# Editing a minibinder against BioR

The target is BioR, a putative biotin regulatory protein of the GntR family from Alphaproteobacteria. The sequence used here may represent a single domain.

Target sequence: MPDTSVKMDTPDIYDDLHRKLVTAQFDHGEKLKSEELRQIYGCSANTIREVLFRLSTVGLVAFEEQRGFRARRTSPERQHDLTQFRILLEQEGASLSMRHGDIEWEARLSAAHHKLSHIESEVRRSGTVEPVLPLWSNAEWEFHDTLISACNSPLLRETYKTIYDQFRQQLVSRASNYGYYGDNVKEHRAILDAALARDEALCRQHIHDHLARNLIGVT

Starting binder, 66 residues: MAEFSPELIARIRRMPADELSQELIRTIDQLQRRRAEDPGGVITEEDWRFALLLHEALERKLAYEF

Predicted complex (target, then binder):
């Protein structure tokens, strides 16, 4: 009998593990068991090692020689550093986007905000994010990525994605309601309104206020 | 694009994690103070590439020292 199923290729496996790492599907510091992953994805041990090594180069996986791979651990210091750096990058990316962005950028940002606001309003009504976690996570990323998307700096955008993913991994757990805050709807609207008004100082203030709750051990 | 000297890179890569974290905090605070003093200014790629170098060095220590 011919096999009609399609196996995930290496990029698909990478994307699936990446999503799991930033949506609390592994506990912080959890050992990533290659035999279990190999069976889940139906792939070789070399493929799993390659994927896990790539994830370690972007700071989502830790590697210890002779002990294997683990999801990154949390710490107050790492959370503070990531938050501080995310604020800097998002503020600068947003400022540059307001200077360079056109009506198409405004339209994309408004659309991204609408999707995120809709999902977060449903979470607020239901009291739980878990049933929509992949959809919410994608919409969260899309809004913040779009905010900086007209910055005209590929390096800033690449750096932002790396920091954003590490930031999300630090925050997400069942105990933290996957990083959802009830004030998100109001805070995202404040950022959007300032960005569309091209008010850079106000937008930078709203970005700071949105993220500052995650600054630990400095104030 | 300006590159950092090999001597500076080597020094940073040898720094303990707590010193890297403190230097990263200080570097970003300094950039934010500069922007507060010149709100129309731009934090250039060169300005925050040093923060990125510190971050990468810190992440390497945290990923491979535990």
């Amino acid at each position: 009998m011919p096999d009609t199923s399609v196996k995930m290729d290496t990029p698909d496996i990478y994307d699936d593990l990446h999503r799991k790492l930033v949506t609390a599907q592994f506990d912080h510091g959890e050992k990533l068991k290659s035999e279990e992953l190999r069976q889940i994805y139906g792939c070789s041990a070399n493929t799993i090692r390659e994927v896990l090594f790539r994830l370690s180069t972007v700071g989502l996986v830790a590697f210890e020689e002779q002990r294997g791979f683990r999801a990154r651990r949390t710490s107050p210091e790492r959370q503070h550093d990531l938050t501080q750096f995310r604020i800097l990058l998002e503020q600068e990316g947003a400022s540059l986007s307001m200077r360079h962005g056109d009506i198409e950028w405004e339209a994309r940002l408004s659309a991204a905000h609408h999707k995120l606001s809709h999902i977060e309003s449903e979470v607020r009504r239901s009291g739980t994010v878990e049933p929509v976690l992949p959809l919410w996570s994608n919409a969260e990323w899309e809004f913040h990525d779009t905010l900086i998307s007209a910055c005209n700096s590929p390096l800033l955008r690449e750096t932002y994605k790396t920091i954003y993913d590490q930031f999300r991994q630090q925050l997400v757990s069942r105990a933290s309601n996957y990083g959802y805050y009830g004030d998100n709807v109001k805070e995202h609207r404040a950022i959007l309104d300032a960005a569309l008004a091209r008010d850079e100082a106000l937008c930078r203030q709203h970005i700071h206020d949105h993220l500052a709750r995650n600054l630990i051990g400095v104030t | 694009m300006a590159e950092f000297s090999p001597e500076l890179i080597a020094r940073i890569r040898r720094m303990p994690a707590d010193e890297l974290s403190q230097e990263l905090i200080r570097t970003i605070d300094q950039l934010q103070r500069r922007r507060a003093e010149d709100p129309g200014g731009v934090i250039t790629e060169e300005d925050w590439r040093f923060a990125l170098l510190l971050h990468e060095a810190l992440e390497r220590k945290l990923a491979y020292e535990f």

The site is mostly helical. The target's F85, L88, L89, L155, L156 and I163 offer nonpolar surface, among charged residues such as R72, R78, D81, E92 and R99. The binder faces it mainly with helices 2 and 3.

All structures and changes in binding here are predictions, not measurements. Each mutant is compared with the parent sequence, the best design up to that point. Edited positions belong to the binder, and the residues they touch belong to the target.

## L24K

L24, in helix 2, rests against the target's D81. The L24K mutant is predicted to bind far more tightly and becomes the parent sequence. The lysine only grazes D81, Q84 and F85, so direct contacts explain little. A positive charge plausibly suits the acidic D81 better than leucine does.

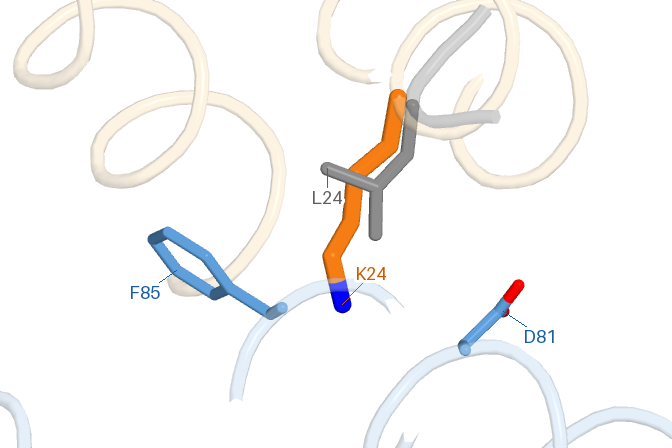
L24K near the target's D81 and F85, with the old side chain gray, the new one orange and target residues blue. The close-ups each come from a single predicted structure, whose polar contacts are dashed; the description keeps to bonds found in a majority of the models.

## W48F, L52R and H55F

In helix 3, W48 lies across L88, L89, L155, L156 and T159, while L52 touches F85 and T159. H55 meets F85 and I163 and hydrogen-bonds to Q166. With these edits applied, predicted binding is greatly reduced. F48 reaches fewer residues, R52 trades packing for a hydrogen bond to T159, and F55 loses the bond to Q166. Any of these could contribute.

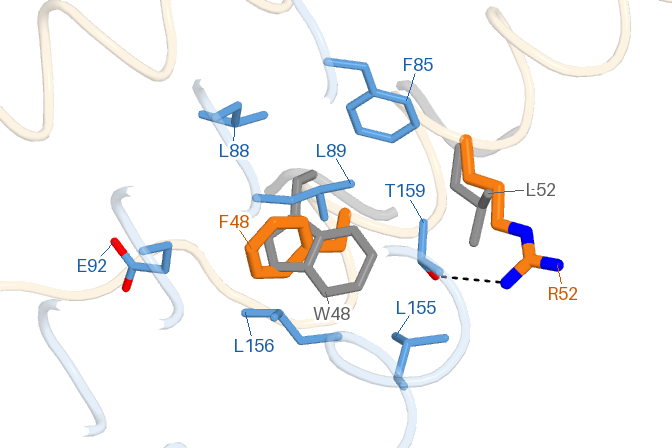
W48F and L52R, with target residues including F85, L89, L156 and T159.

## W48F

Here only the tryptophan spanning that leucine-rich patch changes. With W48F, the modelled complex seems about as tightly bound, and the parent sequence stays. Phenylalanine touches L89, E92 and L156, so a smaller aromatic ring apparently suffices. The previous loss therefore probably involves L52R, H55F or both.

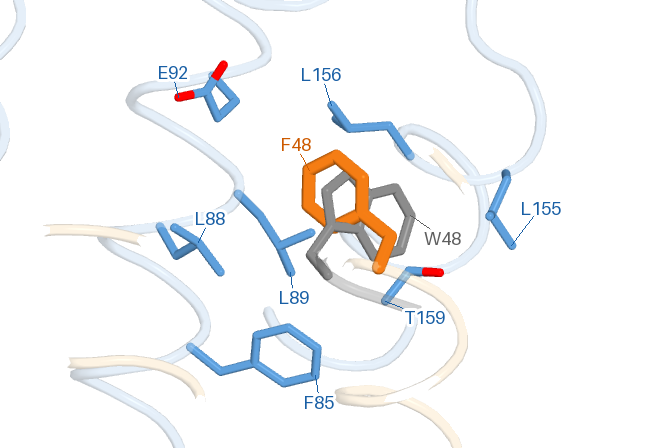
W48F among the target's L88, L89, E92, L155 and L156.

## E45D, R49E and A51L

In helix 3, E45 and R49 touch L155, E45 also hydrogen-bonds to S153, and A51 meets F85. This mutant is predicted to bind more tightly, and all three edits carry forward. The S153 bond goes, but the nonpolar partners remain, and the backbone of the binder's P39 and G41 gains hydrogen bonds to R99. Leucine may cover F85 better than alanine, though no edit is tested alone.

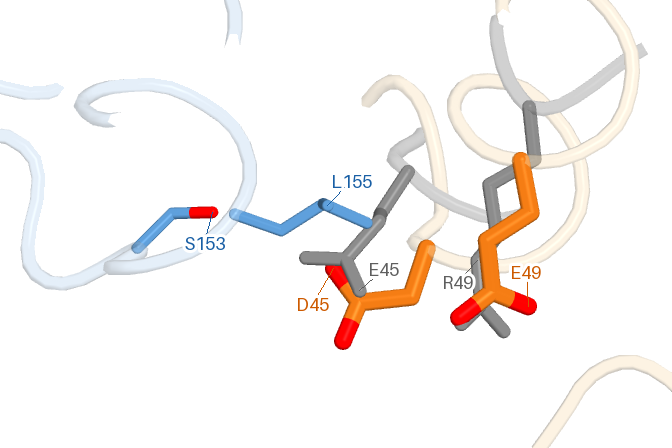
E45D and R49E beside the target's S153 and L155.

## H55E

H55 combines contact with F85 and I163 with a hydrogen bond to Q166. With H55E applied, computed binding is reduced. Glutamate gains a salt bridge to R78, but loses the Q166 bond and sits near the like-charged D81. The new ion pair apparently cannot repay those costs.

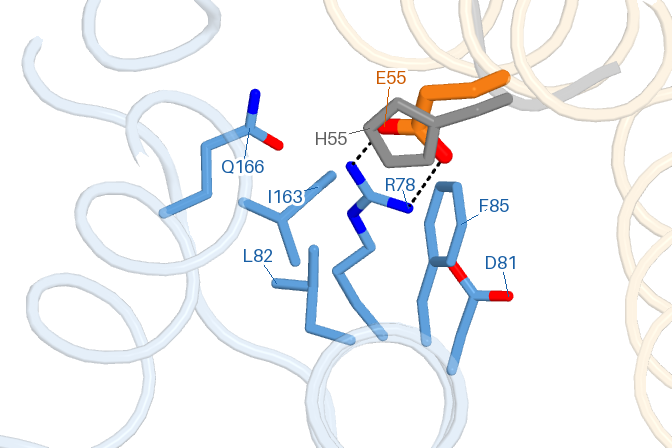
H55E with target residues including R78, D81, F85 and Q166.

## K24R, L62E and Y64R

In the current parent model, K24 forms a salt bridge with D81. Late in helix 3, L62 leans on R78 and Y64 on the target's F63. With these edits, the predicted complex seems far more loosely bound. R24 hydrogen-bonds to the D81 backbone instead, E62 pairs with R72 and R78, and R64 only brushes the target. Losing the D81 ion pair or either nonpolar side chain may outweigh the new salt bridges.

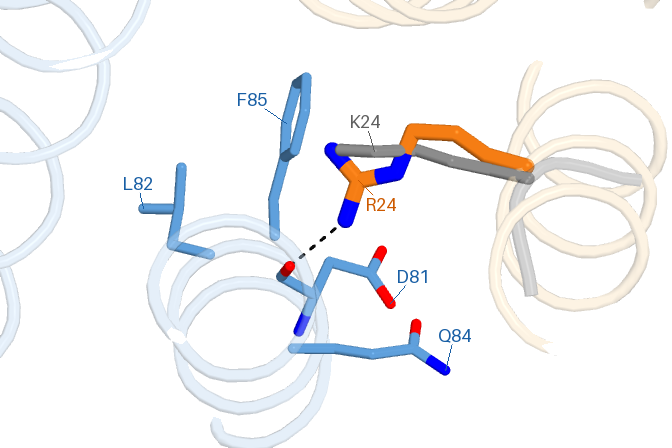
K24R near the target's D81, L82, Q84 and F85.

## E59M

The binder's E59, in helix 3, forms salt bridges with R72 and R78. The E59M mutant is expected to bind more loosely. Methionine forms neither bridge and makes only faint contacts, suggesting that this arginine pair wants an acidic partner.

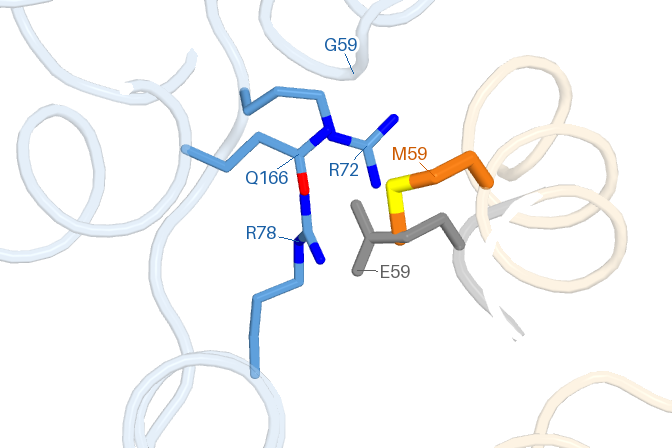
E59M with the target's G59, R72, R78 and Q166.

## I25S and F66E

I25, in helix 2, rests on Q84, and the terminal F66 lies against the target's E64. With both edits applied, predicted binding is enhanced, and the mutant becomes the parent sequence. S25 hydrogen-bonds to Q84, while E66 forms a salt bridge with R72 and a hydrogen bond to the R73 backbone. Both put polar groups beside polar partners, so either could account for the gain.

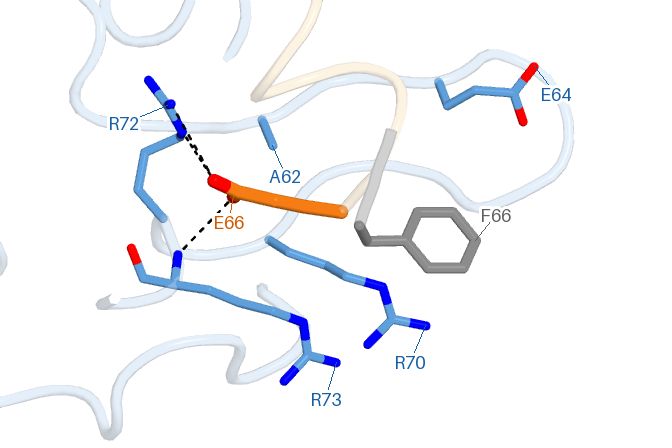
F66E with target residues including E64, R72 and R73.

## S21F, Q32S and D45S

In helix 2, S21 skims D81, while Q32 touches L88 and hydrogen-bonds to Q91. D45 contacts L155. With these edits, the modelled complex seems about as tightly bound, and the parent sequence stays. F21 settles against E77 and D81, while both new serines largely lose contact. Either these positions matter little, or gains and losses cancel.

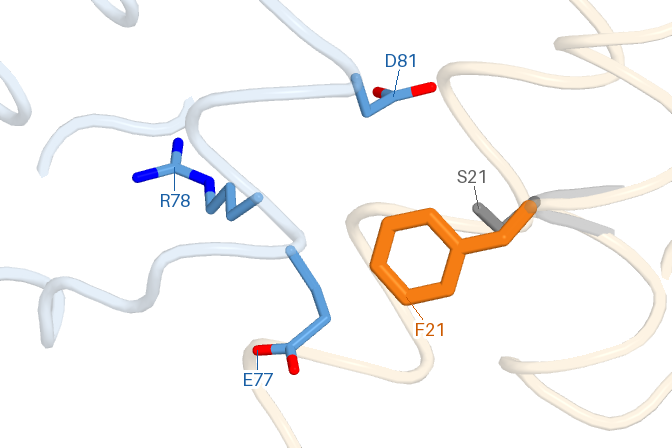
S21F beside the target's E77, R78 and D81.

## P39N, L58K and A63L

P39, in the loop between helices 2 and 3, bonds to R99 through its backbone. In helix 3, L58 grazes D81, and A63 sits against the target's A62 and R72. This mutant is predicted to bind more loosely. K58 gains a salt bridge to D81 and L63 keeps alanine's partners, but binder positions 39 and 41 both lose their R99 bonds. Proline may help shape the loop, although crowding by L63 is also possible.

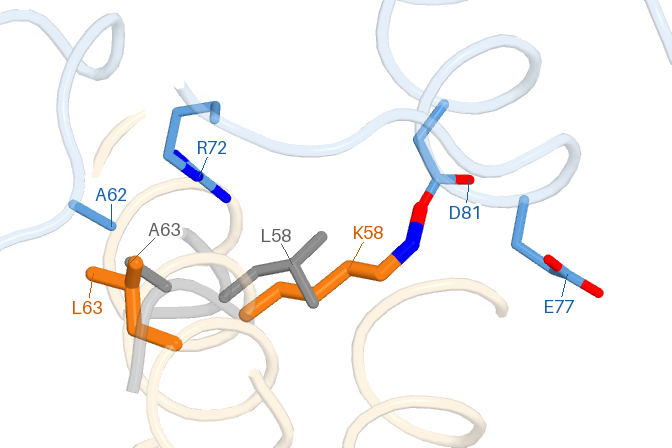
A63L and L58K with the target's A62, R72, E77 and D81.

## S25P, L51Q and A63M

S25 hydrogen-bonds to Q84, L51 touches F85, and A63 meets the target's A62 and R72. With these edits applied, expected binding is reduced. Proline loses the hydrogen bond and may strain helix 2. Q51 and M63 keep the same neighbors, but a polar amide may suit F85 less well, and methionine may be too bulky.

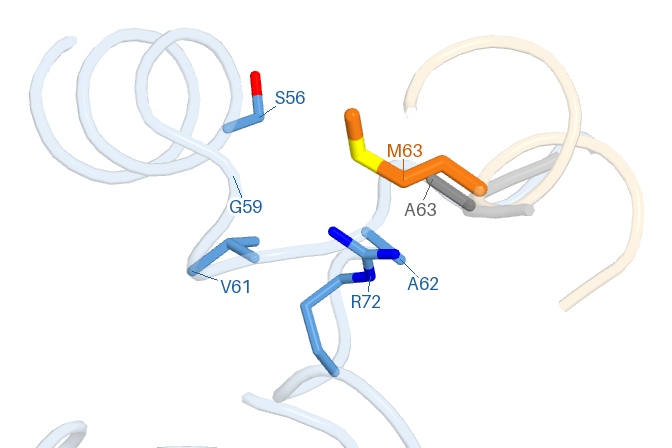
A63M with target residues including G59, A62 and R72.

## K24L, A63P and E66S

K24 lies loosely beside D81 and F85, A63 touches the target's A62 and R72, and E66 engages R72 and R73. With these edits, the computed complex seems more loosely bound. L24 offers D81 no charge, P63 leaves R72, and S66 merely brushes R67. Losing either charged residue is a plausible cause, as is proline distorting the helix end.

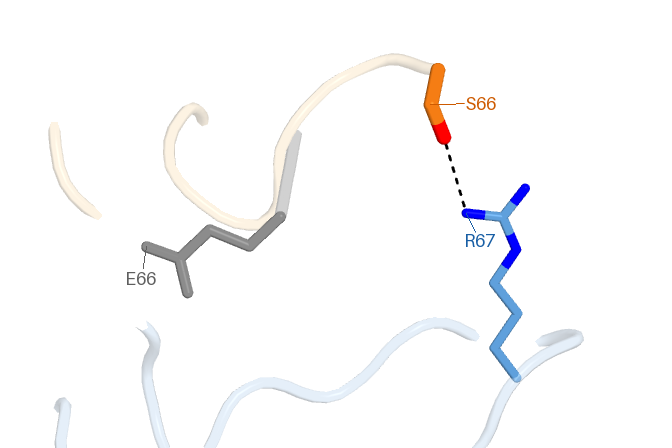
E66S near the target's R67, with the old binder laid onto the new pose.

## K24L, S25I and E59D

K24 sits near D81, S25 bonds to Q84, and E59 pairs with R72 and R78. This mutant is predicted to bind more loosely. L24 has no stable contact and I25 lacks the hydrogen bond, whereas D59 keeps both salt bridges. That points toward the helix 2 edits, though the shorter acid may also cost something.

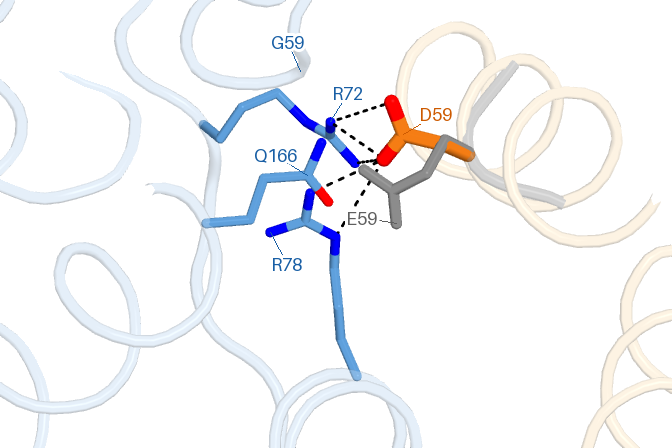
E59D with the target's G59, R72, R78 and Q166.

## S25I, E59D and E66F

S25 bonds to Q84, while E59 and E66 engage the target's arginines. With these edits applied, modelled binding is reduced. D59 again keeps its bridges, but I25 loses its hydrogen bond, and F66 lies against A62, R70 and R73 without an ion pair. The result fits a preference for polar residues at 25, 66 or both.

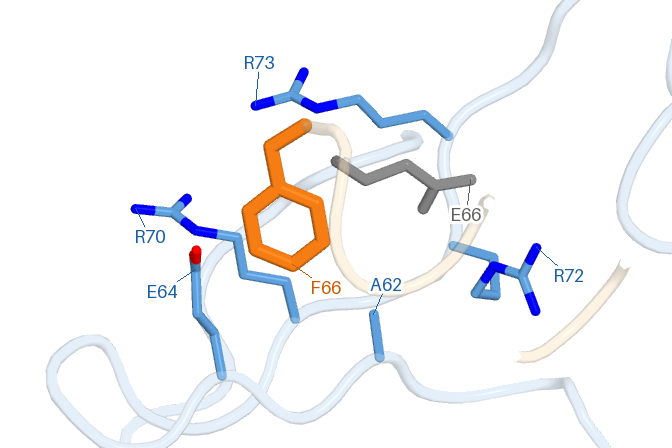
E66F with target residues including A62, R70, R72 and R73.

## H55N, L58F and A63N

H55 contacts F85, I163 and Q166, L58 skims D81, and A63 meets the target's A62 and R72. With these edits, the predicted complex seems more loosely bound. N55 retains only F85, F58 makes little contact, and N63 hydrogen-bonds to R72. Every replacement of H55 so far loses the Q166 bond, making that a reasonable suspect.

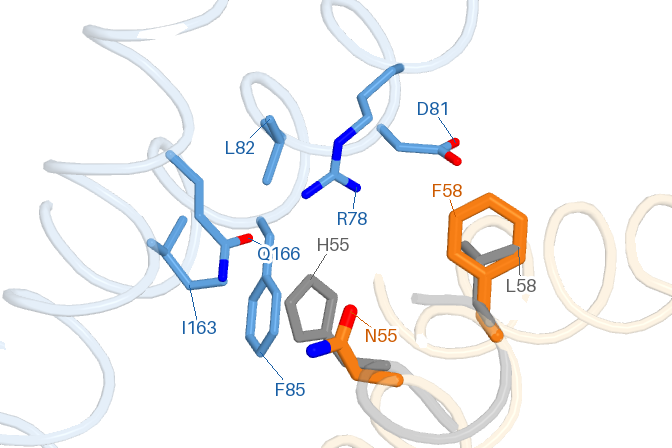
H55N and L58F with target residues including D81, F85, I163 and Q166.

## L52V

L52, in helix 3, rests on T159. The L52V mutant is expected to bind about as well as the parent sequence, which stays. Valine keeps the contact, so a smaller nonpolar side chain appears sufficient.

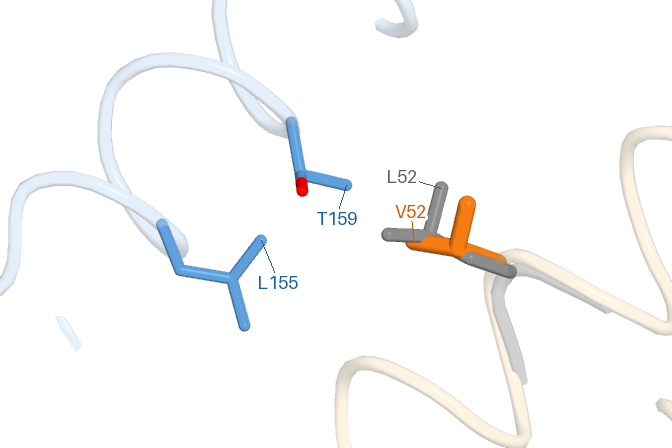
L52V beside the target's L155 and T159.

## D45V

D45, early in helix 3, touches L155. With D45V applied, predicted binding is roughly maintained, and the parent sequence stays. Valine only grazes L155. Together with the serine tried earlier, this suggests a tolerant position.

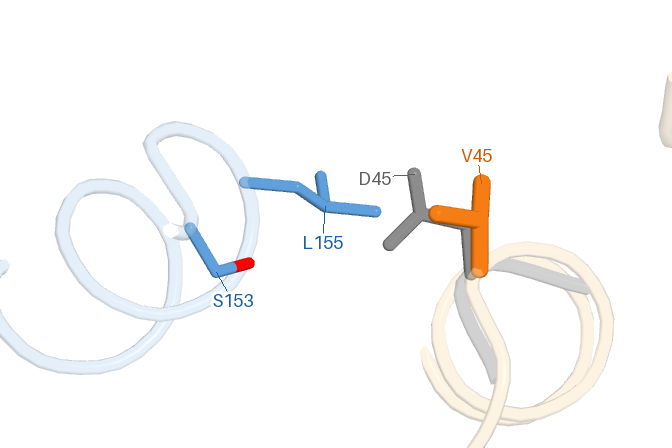
D45V beside the target's S153 and L155.

## I43M and E49P

I43, in the loop before helix 3, nestles against L88 and E92, while E49 touches L155. With these edits, the modelled complex seems far more loosely bound. M43 loses L88, P49 has no lasting contact, and the binder's W48 slips off F85. Proline probably disturbs helix 3, but poorer loop packing may also contribute.

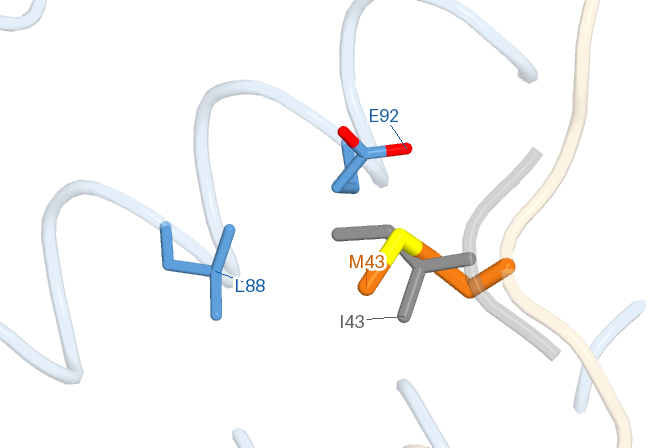
I43M beside the target's L88 and E92.

## The resulting design

The best design carries L24K, I25S, E45D, R49E, A51L and F66E. It is predicted to bind far more tightly than the starting binder, with a confidently modelled interface.

Final sequence: MAEFSPELIARIRRMPADELSQEKSRTIDQLQRRRAEDPGGVITDEDWEFLLLLHEALERKLAYEE

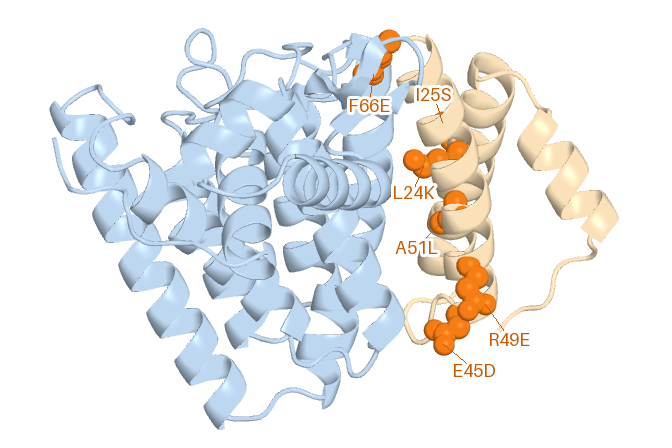
The final complex, with the target pale blue, the binder pale orange and side chains that differ from the start as orange spheres.

## What BioR wants from a binder

The predictions favor a nonpolar center. Binder residues I28, I43, W48 and L51 cover the target's F85 and neighboring leucines, with L52 on T159. Phenylalanine can serve at 48 and valine at 52, while 45 tolerates varied side chains.

Around that center, they favor matched polar groups: lysine at 24 near D81, histidine at 55 for Q166, and an acid at 59 for R72 and R78. Serine at 25 and glutamate at 66 are supported as a pair. The binder's R35 pairs with E92 and its 39–41 backbone holds R99, though neither contact is tested alone.

They argue against removing the charge at 59 or trading existing contacts for a new salt bridge. Replacing A63 and putting proline into a helix also look risky, although both appear only alongside other edits.